Side-chain swaps in a minibinder designed against a Bacillaceae spore coat protein

Target, a spore coat protein or one domain of it: MSCKDDKKHSHDTNCVCDVVNFINELQDVQHDNFCPTGCENPILGANCGGTSPLANTRPFVLFDKKGGIFLPASCFNIINPGSMTSDAFELPIPVPSPFLRVEDVDCDCCAVLRVLVPDVSNLSSGALDDLIRELSLFLPTTNHPSTQADFQAIARTLICKYQNGITFRDTGGGSGVSPRLTTEFFGLASTNFCITVDLQCFCAIQCLRDTFIGRV

Starting binder, 70 residues: FSEGEEVIYDASKVSGKDIVEISEPYLNKKEIFYLLLPALMILELEEGEEEYFSRFRFWVKDGKLYIRRL

Backbone model:
């Protein structure tokens, strides 16, 4: 079932206007600087620059009407898809996360959303160090006293690191090797936590790069 | 050496060098990342506070986060 635009074409008064409107639309197609985070990209796996033929998920972030990032909590056991060594660390701690997957939407725009969490199983030690360092900047210091925990700033950091990757100086593991900039991406893991929302309560959606979510 | 000595991160010593942190000897970096998230986003620990959570003790002292498995 779909919601359709029922607006009728009531501009039959001037075919010059119709032709100019068509030309404008045609030119807009030719000038598509496709936004890398565009939700309208019709190819799953191609969002934001790469091709991932195995991708099954277009994760997104929702913004409430006050402009804040929606952060539902999750209690999760972390499951690292694709890990054969069972480095999974099961931690039954609720963690707010901005990353969402749509599981169902009804005709009233009530949706079932699954909370996703970062999956760092495939990050190198250097990328992981950089990510941990970035997050640890939110810990109090003598020159950076603790502010109220800024869940919004932490969420923005995770979103940006997910979307743009983690760029760090990689020494190549050897003494005397010149460091170089390396970029690595982390994935997302599903949780067992779903939340039902009224999509009309949100003012914005930001779609992120497509990814694969393995079975829990 | 003496059991129980753990320093996870020292954000006050950013100098472009690796910060040498002594964590609970059974925690790898992936575990540290996943424990850091609740420490920052759920527990909201401030300087001098501590919390016991999920078989771990978390505390902040002198701008450093400490984690010990119980």
């Amino acid at each position: 079932m779909s919601c359709k635009d029922d607006k009728k074409h009531s501009h039959d008064t001037n075919c010059v206007c119709d032709v100019v409107n068509f030309i404008n639309e045609l030119q807009d197609v030719q000038h598509d600087n496709f936004c890398p985070t565009g939700c309208e990209n019709p190819i799953l796996g191609a969002n934001c620059g790469g091709t991932s033929p195995l991708a099954n998920t277009r994760p997104f972030v929702l913004f409430d009407k006050k402009g804040g990032i929606f952060l539902p909590a999750s209690c999760f056991n972390i499951i690292n898809p694709g890990s054969m060594t069972s480095d999974a660390f099961e931690l039954p701690i609720p963690v707010p996360s901005p990353f969402l997957r749509v599981e169902d939407v009804d005709c009233d725009c009530c949706a079932v959303l699954r909370v996703l969490v970062p999956d760092v199983s495939n990050l190198s030690s250097g990328a992981l160090d950089d990510l941990i360092r970035e997050l640890s900047l939110f810990l109090p210091t003598t020159n950076h006293p603790s502010t109220q925990a800024d869940f919004q700033a932490i969420a923005r950091t995770l979103i940006c690191k997910y979307q743009n990757g983690i760029t760090f100086r990689d020494t190549g593991g050897g003494s005397g090797v010149s460091p170089r900039l390396t970029t690595e991406f982390f994935g997302l893991a599903s949780t067992n936590f779903c939340i039902t929302v009224d999509l009309q309560c949100f003012c914005a959606i930001q779609c992120l790069r497509d990814t694969f979510i393995g079975r829990v | 050496f003496s059991e129980g000595e753990e320093v996870i991160y020292d954000a006050s010593k950013v100098s472009g060098k690796d910060i040498v942190e002594i964590s609970e000897p059974y925690l790898n970096k992936k575990e540290i990342f996943y424990l850091l998230l609740p420490a920052l986003m759920i527990l909201e620990l401030e300087e001098g506070e501590e919390e016991y959570f999920s078989r771990f003790r978390f505390w902040v002292k002198d701008g450093k986060l400490y984690i010990r498995r119980l």

The site is a largely hydrophobic surface formed by target helices, including L128, I132, L135, F151 and I154, and by nearby strands and loops, including F89, I93 to P96, P118 and V120. The starting binder lays its second helix across this surface. All structures and binding effects described here are computed, and none is measured. Each round makes two swaps in the binder and is compared with the parent sequence, meaning the best design so far.

Round 1 makes K29V and L36I in the second helix. K29 forms a salt bridge with target D129, hydrogen bonds to target S125 and lies against target L128, while L36 meets target I132 and L135. In this binder, the pair is predicted to reduce binding. The variant has no reliable placement on the target. Valine cannot supply lysine's polar bonds, and both new residues are beta-branched, which helices tend to disfavor, so either swap could be responsible.

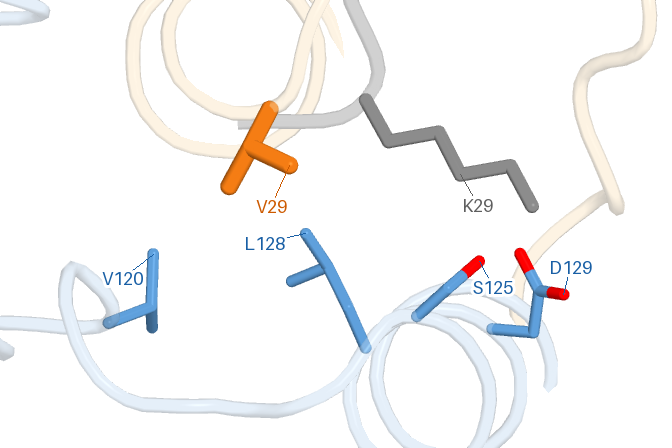
K29V on the parent's pose near target S125, L128 and D129, with the old side chain gray, the new one orange and target residues blue. These views use one predicted model apiece and draw its polar contacts as dashes; the text counts only contacts that most of the models share.

Round 2 makes M41G and E44D further along that helix. M41 rests on target P96, F151 and I154, and E44 on target A149 and F151. The modeled changes appear to impair binding, and no trustworthy complex emerges. Glycine removes a hydrophobic side chain and aspartate shortens the reach, probably leaving target F151 poorly covered.

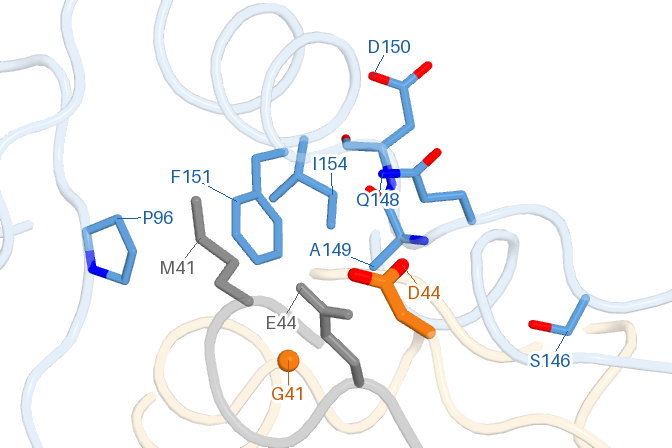
M41G and E44D on the parent's pose, with target P96, A149, F151 and I154.

Round 3 pairs K29A with E46N. K29 holds its bonds to target S125 and D129, whereas loop residue E46 only grazes target P140, S146 and T147. If these swaps were made, binding would probably be compromised. The binder's position again becomes uncertain. Since alanine suits a helix, loss of the lysine's contacts is the simpler explanation for both K29 variants, though neither swap is tested alone.

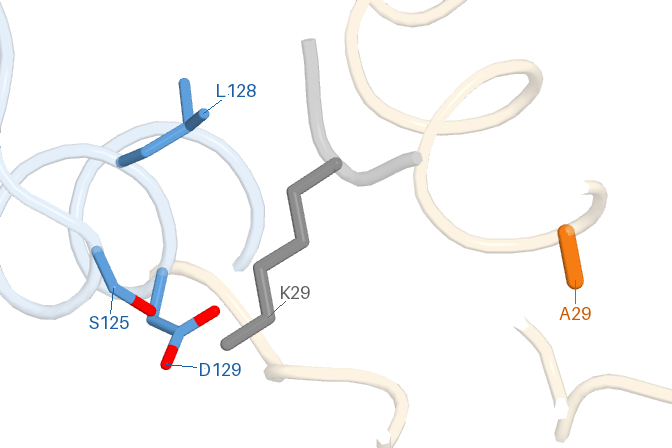
K29A on the parent's pose, with target S125, L128 and D129.

Round 4 makes Y9S and Y34F. Y9, in the first strand, touches target I132. Helical Y34 lies on target I78 and V120 and hydrogen bonds to the target backbone at P118 and V120. The predicted outcome against the parent sequence is a loss, with no dependable pose. Phenylalanine lacks the hydroxyl for those bonds and serine lacks a ring, and either omission may matter.

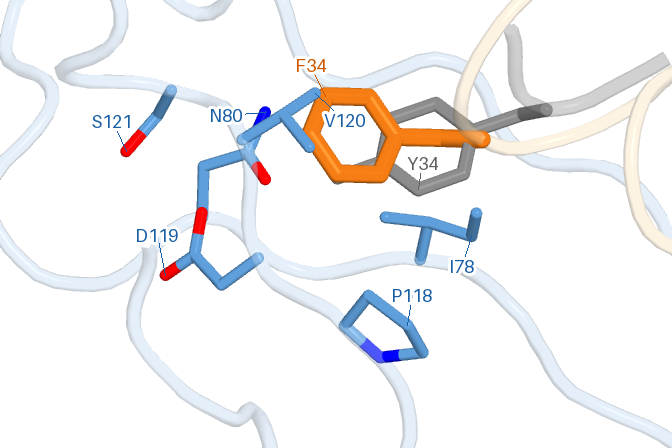
Y34F on the parent's pose, with target I78, P118 and V120.

Round 5 makes K30F and G63L. Helical K30 touches target V120, S121 and L128 and bonds to the backbone of S121, while loop residue G63 skims target P140 and T141. Together, the swaps are predicted to weaken binding. No clear binding geometry results. A rigid ring may fit poorly in place of lysine, or leucine may strain a turn that relies on glycine.

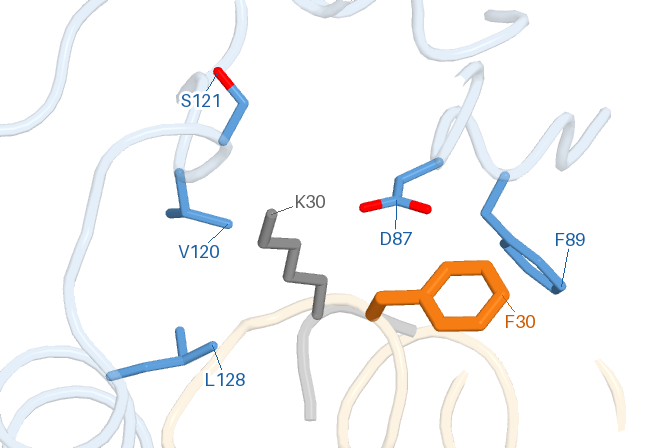
K30F on the parent's pose, with target V120, S121 and L128.

Round 6 combines L35W and M41V in the second helix, where L35 meets target L91 and M41 meets target P96, F151 and I154. As modeled, this combination appears to impair binding, and the complex is left unresolved. Tryptophan may be too bulky, or valine too short for the patch that methionine covers.

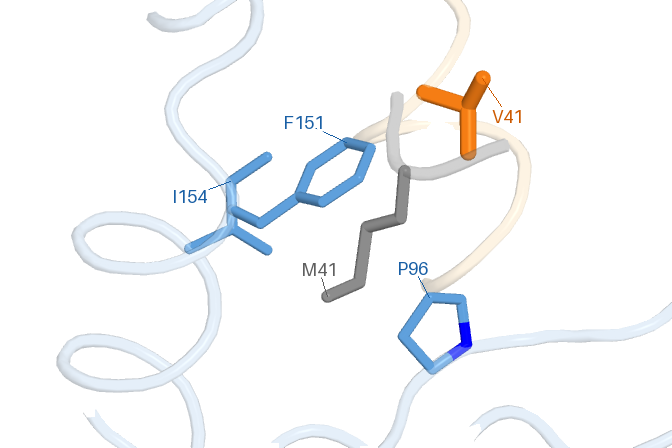
M41V on the parent's pose, with target P96, F151 and I154.

Round 7 makes L36F and M41L, replacing the side chains that face target I132 and L135 and target P96, F151 and I154, respectively. With these swaps, binding would probably suffer. A convincing pose is again missing. Both residues remain hydrophobic, so shape may matter here, although a marginal starting complex could also explain why such varied changes unsettle it.

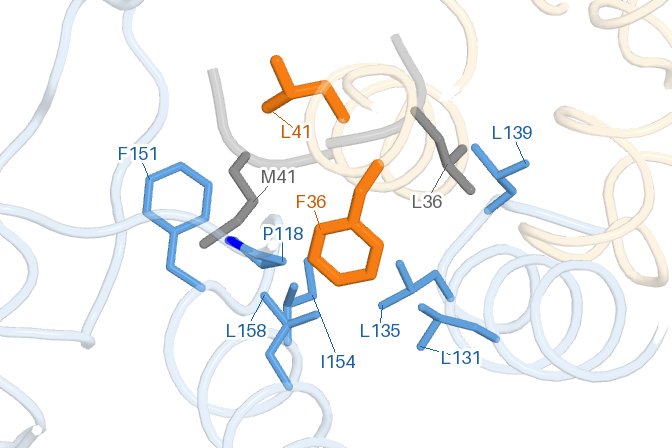
L36F and M41L on the parent's pose, with target L135, L139, F151 and I154.

Round 8 makes G16A and S54T. G16, in the first helix, has no persistent target contact, and loop residue S54 touches target I93. The predicted outcome is a large gain, and this variant becomes the parent sequence. The binder shifts on the target. A16 brushes target L139 and P140, while T54 makes no lasting contact. The backbone of binder S12 now bonds to target N143, and binder S15 meets target T141 and T142. Binder L36 leaves target I132, and binder L40 leaves target L135 and F138. Alanine may steady the first helix beside this target loop, but its contribution cannot be separated from threonine's.

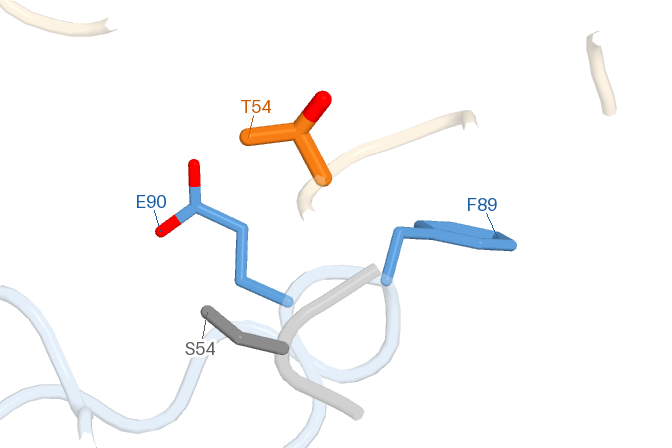
S54T with target F89 and E90, the earlier binder overlaid on the variant's pose.

Round 9 makes L37V and F53L. In the shifted pose, helical L37 lies on target F151 and I154, and strand residue F53 has no regular target partner. In this binder, the pair is predicted to reduce binding. V37 keeps both contacts and adds target V95, L53 stays unengaged, and the backbone bond to target N143 passes from binder S12 to V14. The contacts do not explain the loss; valine may fill the space less well, or the fold may miss the F53 ring.

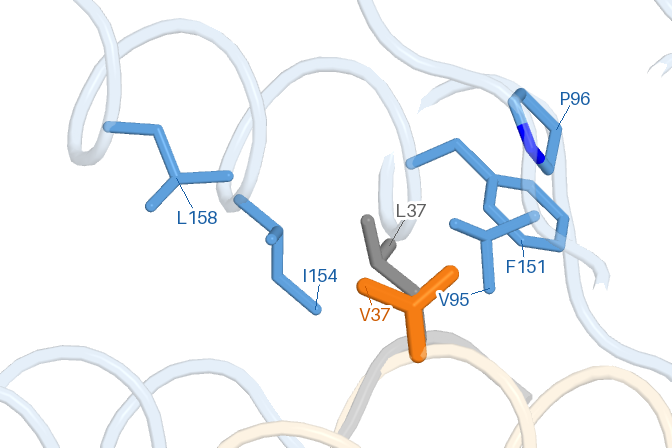
L37V with target V95, P96, F151 and I154.

Round 10 makes S12A and F33M. Loop residue S12 bonds through its backbone to target N143, and helical F33 sits among target P118, V120, L128, L131, I132, L135 and L158. The modeled swaps appear to impair binding. A12 retains the backbone bond, but M33 loses target L128 and L158, and binder Y34 trades packing on target V120 for P118. A slender methionine probably fills this broad pocket less well than a ring.

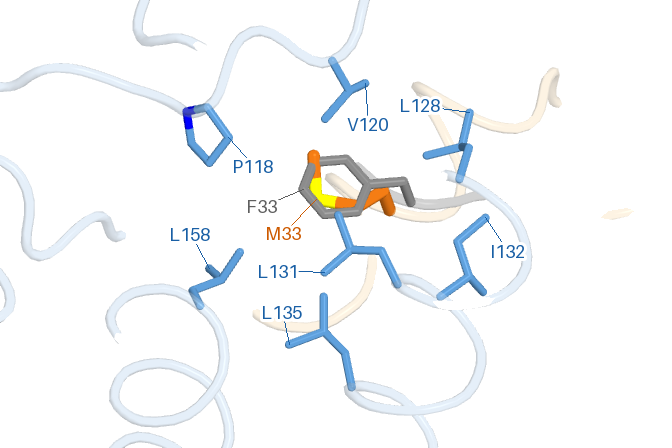
F33M with target P118, V120, L128, L131, L135 and L158.

Round 11 makes K30E and L37I. K30 now touches only target V120, and L37 touches target F151 and I154. If these swaps were made, binding would probably be about the same, so the parent sequence stays. E30 still meets target V120, and I37 keeps leucine's contacts while adding target P96. Position 30 seems to tolerate either charge in this pose, and position 37 a similarly sized hydrophobe, unless opposing effects cancel.

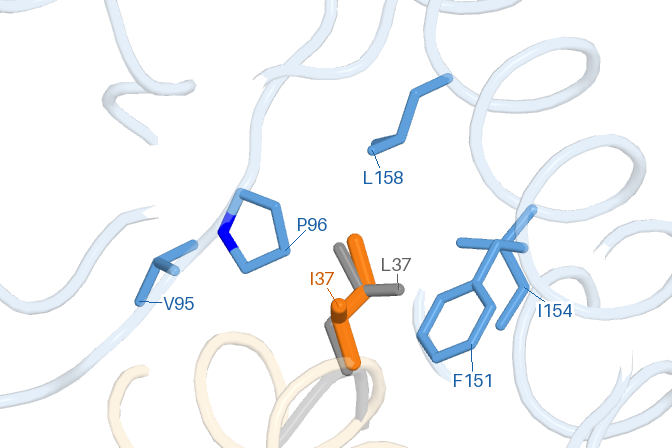
L37I with target P96, F151 and I154.

Round 12 makes K17I and E51W. K17, in the first helix, touches target T141 and forms a backbone-to-backbone bond with target P140, while strand residue E51 lies on target I93. The computed outcome against the parent sequence is a loss. I17 keeps its contacts and adds target L139, and W51 moves to target P94. However, binder S12 loses its bond to target N143 and binder V20 leaves target L139, suggesting that the new side chains disturb the fit along this loop.

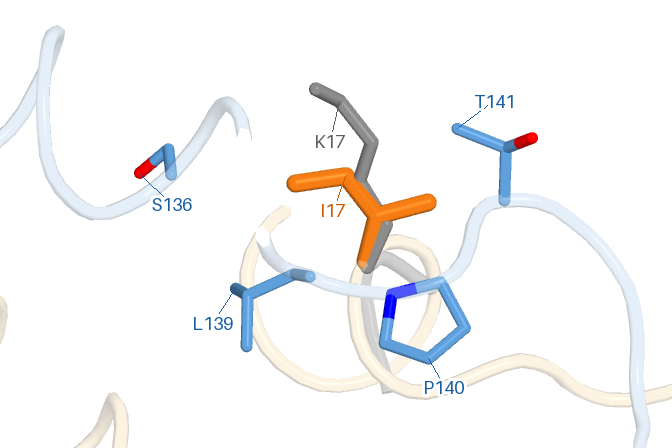
K17I with target L139, P140 and T141.

Round 13 makes Y34L and Y52W. Y34 now rests on target F76 and V120 and bonds to the backbone of target P118, while strand residue Y52 grazes target I93. The pair is predicted to reduce binding. L34 makes only glancing contact with target V95, although W52 reaches target I78 and P81. As in round 4, position 34 loses its hydroxyl, a plausible cause common to both results.

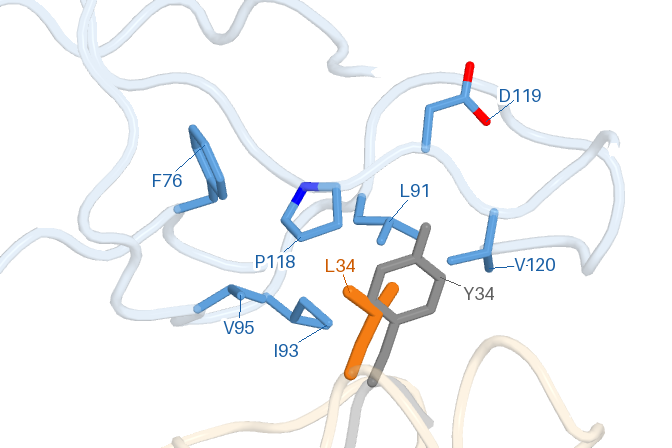
Y34L with target F76, V95, P118 and V120.

Round 14 makes V14H and K30S. Loop residue V14 brushes target N143, and K30 lies on target V120. In the model, these changes appear to impair binding. The pose shifts, with H14 disengaged and S30 scarcely reaching target L128. Binder S12 and S15 lose their hold on target T141 to N143. Binder V20 gains target I132 and binder M41 gains target L139, but binder E24 approaches the like-charged target D129. The lost loop contacts and this repulsion probably outweigh the new packing.

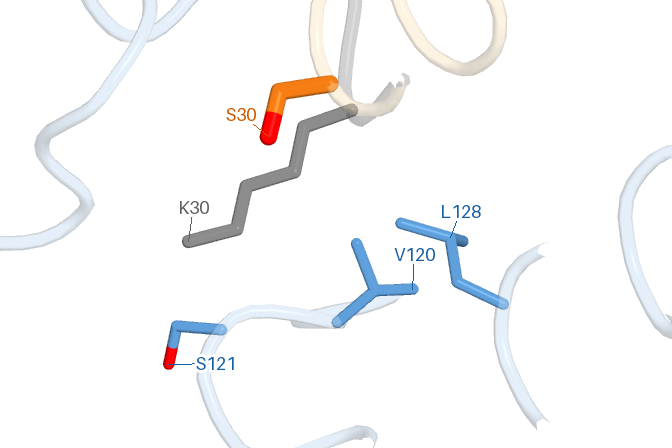
K30S with target V120, S121 and L128.

Round 15 makes V14I and L37S, changing the residue that brushes target N143 and the one lying on target F151 and I154. With both in place, binding would probably be compromised. S37 only skims target P96, F151 and I154, and binder V20 leaves target L139. Gains include a backbone bond from I14 to target N143 and a bond from binder E44 to target S146. These likely cannot offset a small polar residue facing a hydrophobic patch.

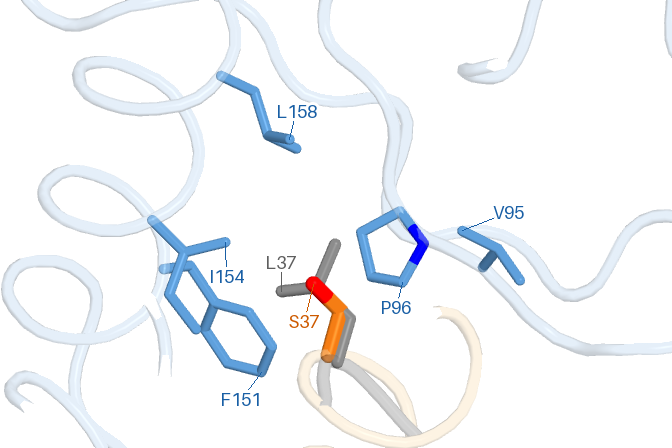
L37S with target P96, F151 and I154.

Round 16 makes E21D and P38I. E21, in the first helix, has no sustained target contact, and P38, within the second, touches target I93 and V95. The predicted outcome is a gain, and both swaps enter the parent sequence. D21 remains unengaged and I38 keeps proline's partners. Binder L36 regains target I132 as binder F33 leaves it, binder L37 trades target I154 for L158, and binder S12 loses its bond to target N143. Replacing proline restores a backbone hydrogen-bond donor and may regularize the helix, though E21D could also contribute.

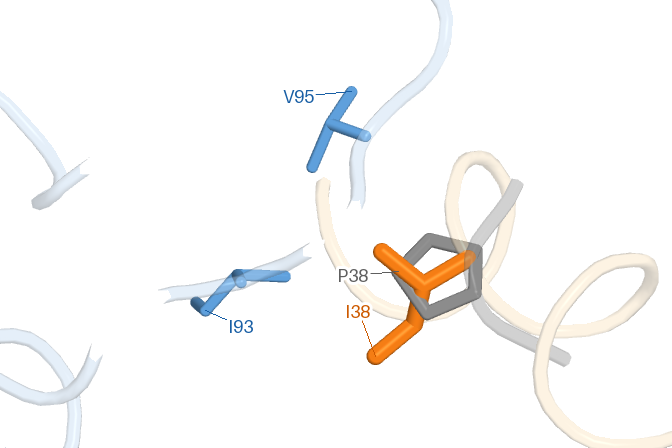
P38I with target I93 and V95.

Round 17 makes K13E and L43T. Loop residue K13 lightly touches target N143, and helical L43 lightly touches target S146. In this binder, the pair is predicted to boost binding, and it is carried forward. E13 and T43 both graze target N143, while binder L40 loses its packing and backbone bond with target S146. These contacts offer no clear reason for the gain.

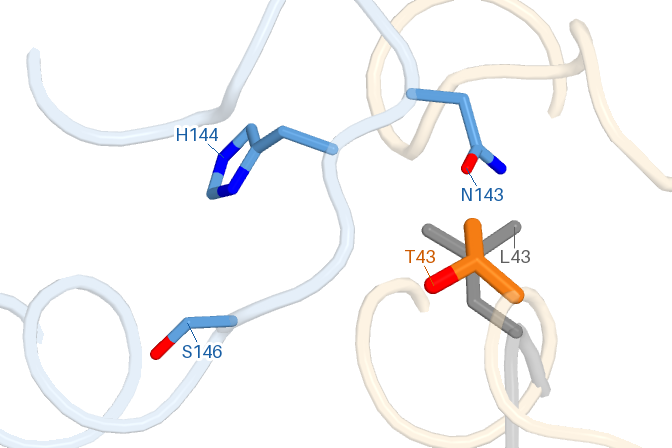
L43T with target N143, H144 and S146.

Round 18 makes F1M at the amino terminus and K61E in the third strand, neither position having a steady target partner. The modeled swaps appear to leave binding essentially unaffected, and the parent sequence is retained. Both new residues also stay off the interface, which probably explains the tolerance.

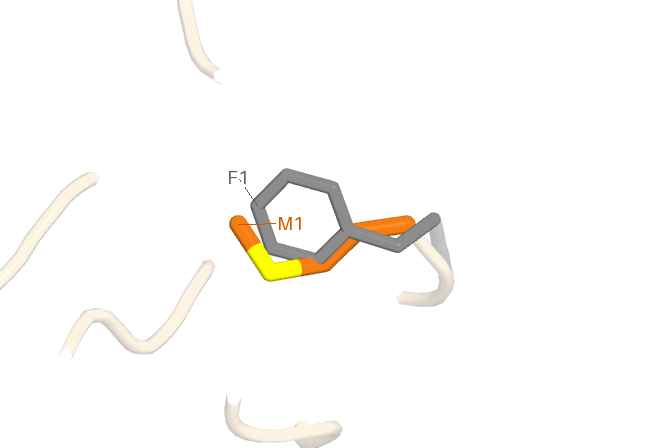
F1M, with no target residue near enough to be drawn.

The best design comes from round 17 and carries K13E, G16A, E21D, P38I, L43T and S54T. It has a confidently modeled interface and is predicted to bind far better than the start.

Final binder: FSEGEEVIYDASEVSAKDIVDISEPYLNKKEIFYLLLIALMITELEEGEEEYFTRFRFWVKDGKLYIRRL

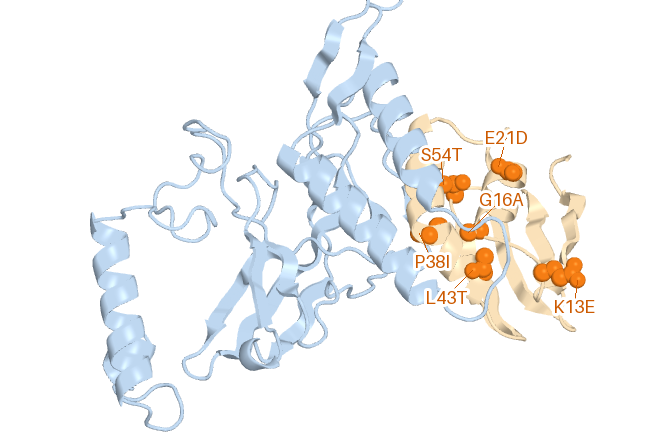
The final complex, with the target pale blue, the binder pale orange and side chains that differ from the start as orange spheres.

The predictions favor a binder whose second helix presents well-fitted hydrophobic side chains. These are an aromatic F33 in the pocket around target L128, L131 and L158, L36 on target I132 and L135, leucine or isoleucine at 37, I38 on target I93 and V95, and L40 and M41 by target F151. Polar anchors accompany them: Y34 bonds to the backbone of target P118, K29 pairs with target D129, and E44 bonds to target T147. Binder residues 11 to 20, including a small alanine at 16, follow target L139 to N143, partly through backbone bonds.

Because the swaps come in pairs, individual preferences remain inferences. The predictions argue against shrinking positions 37 and 41, removing the ring at 33, the hydroxyl at 34 or the lysine at 29, keeping proline at 38, and adding bulk that loosens the fit along the target loop.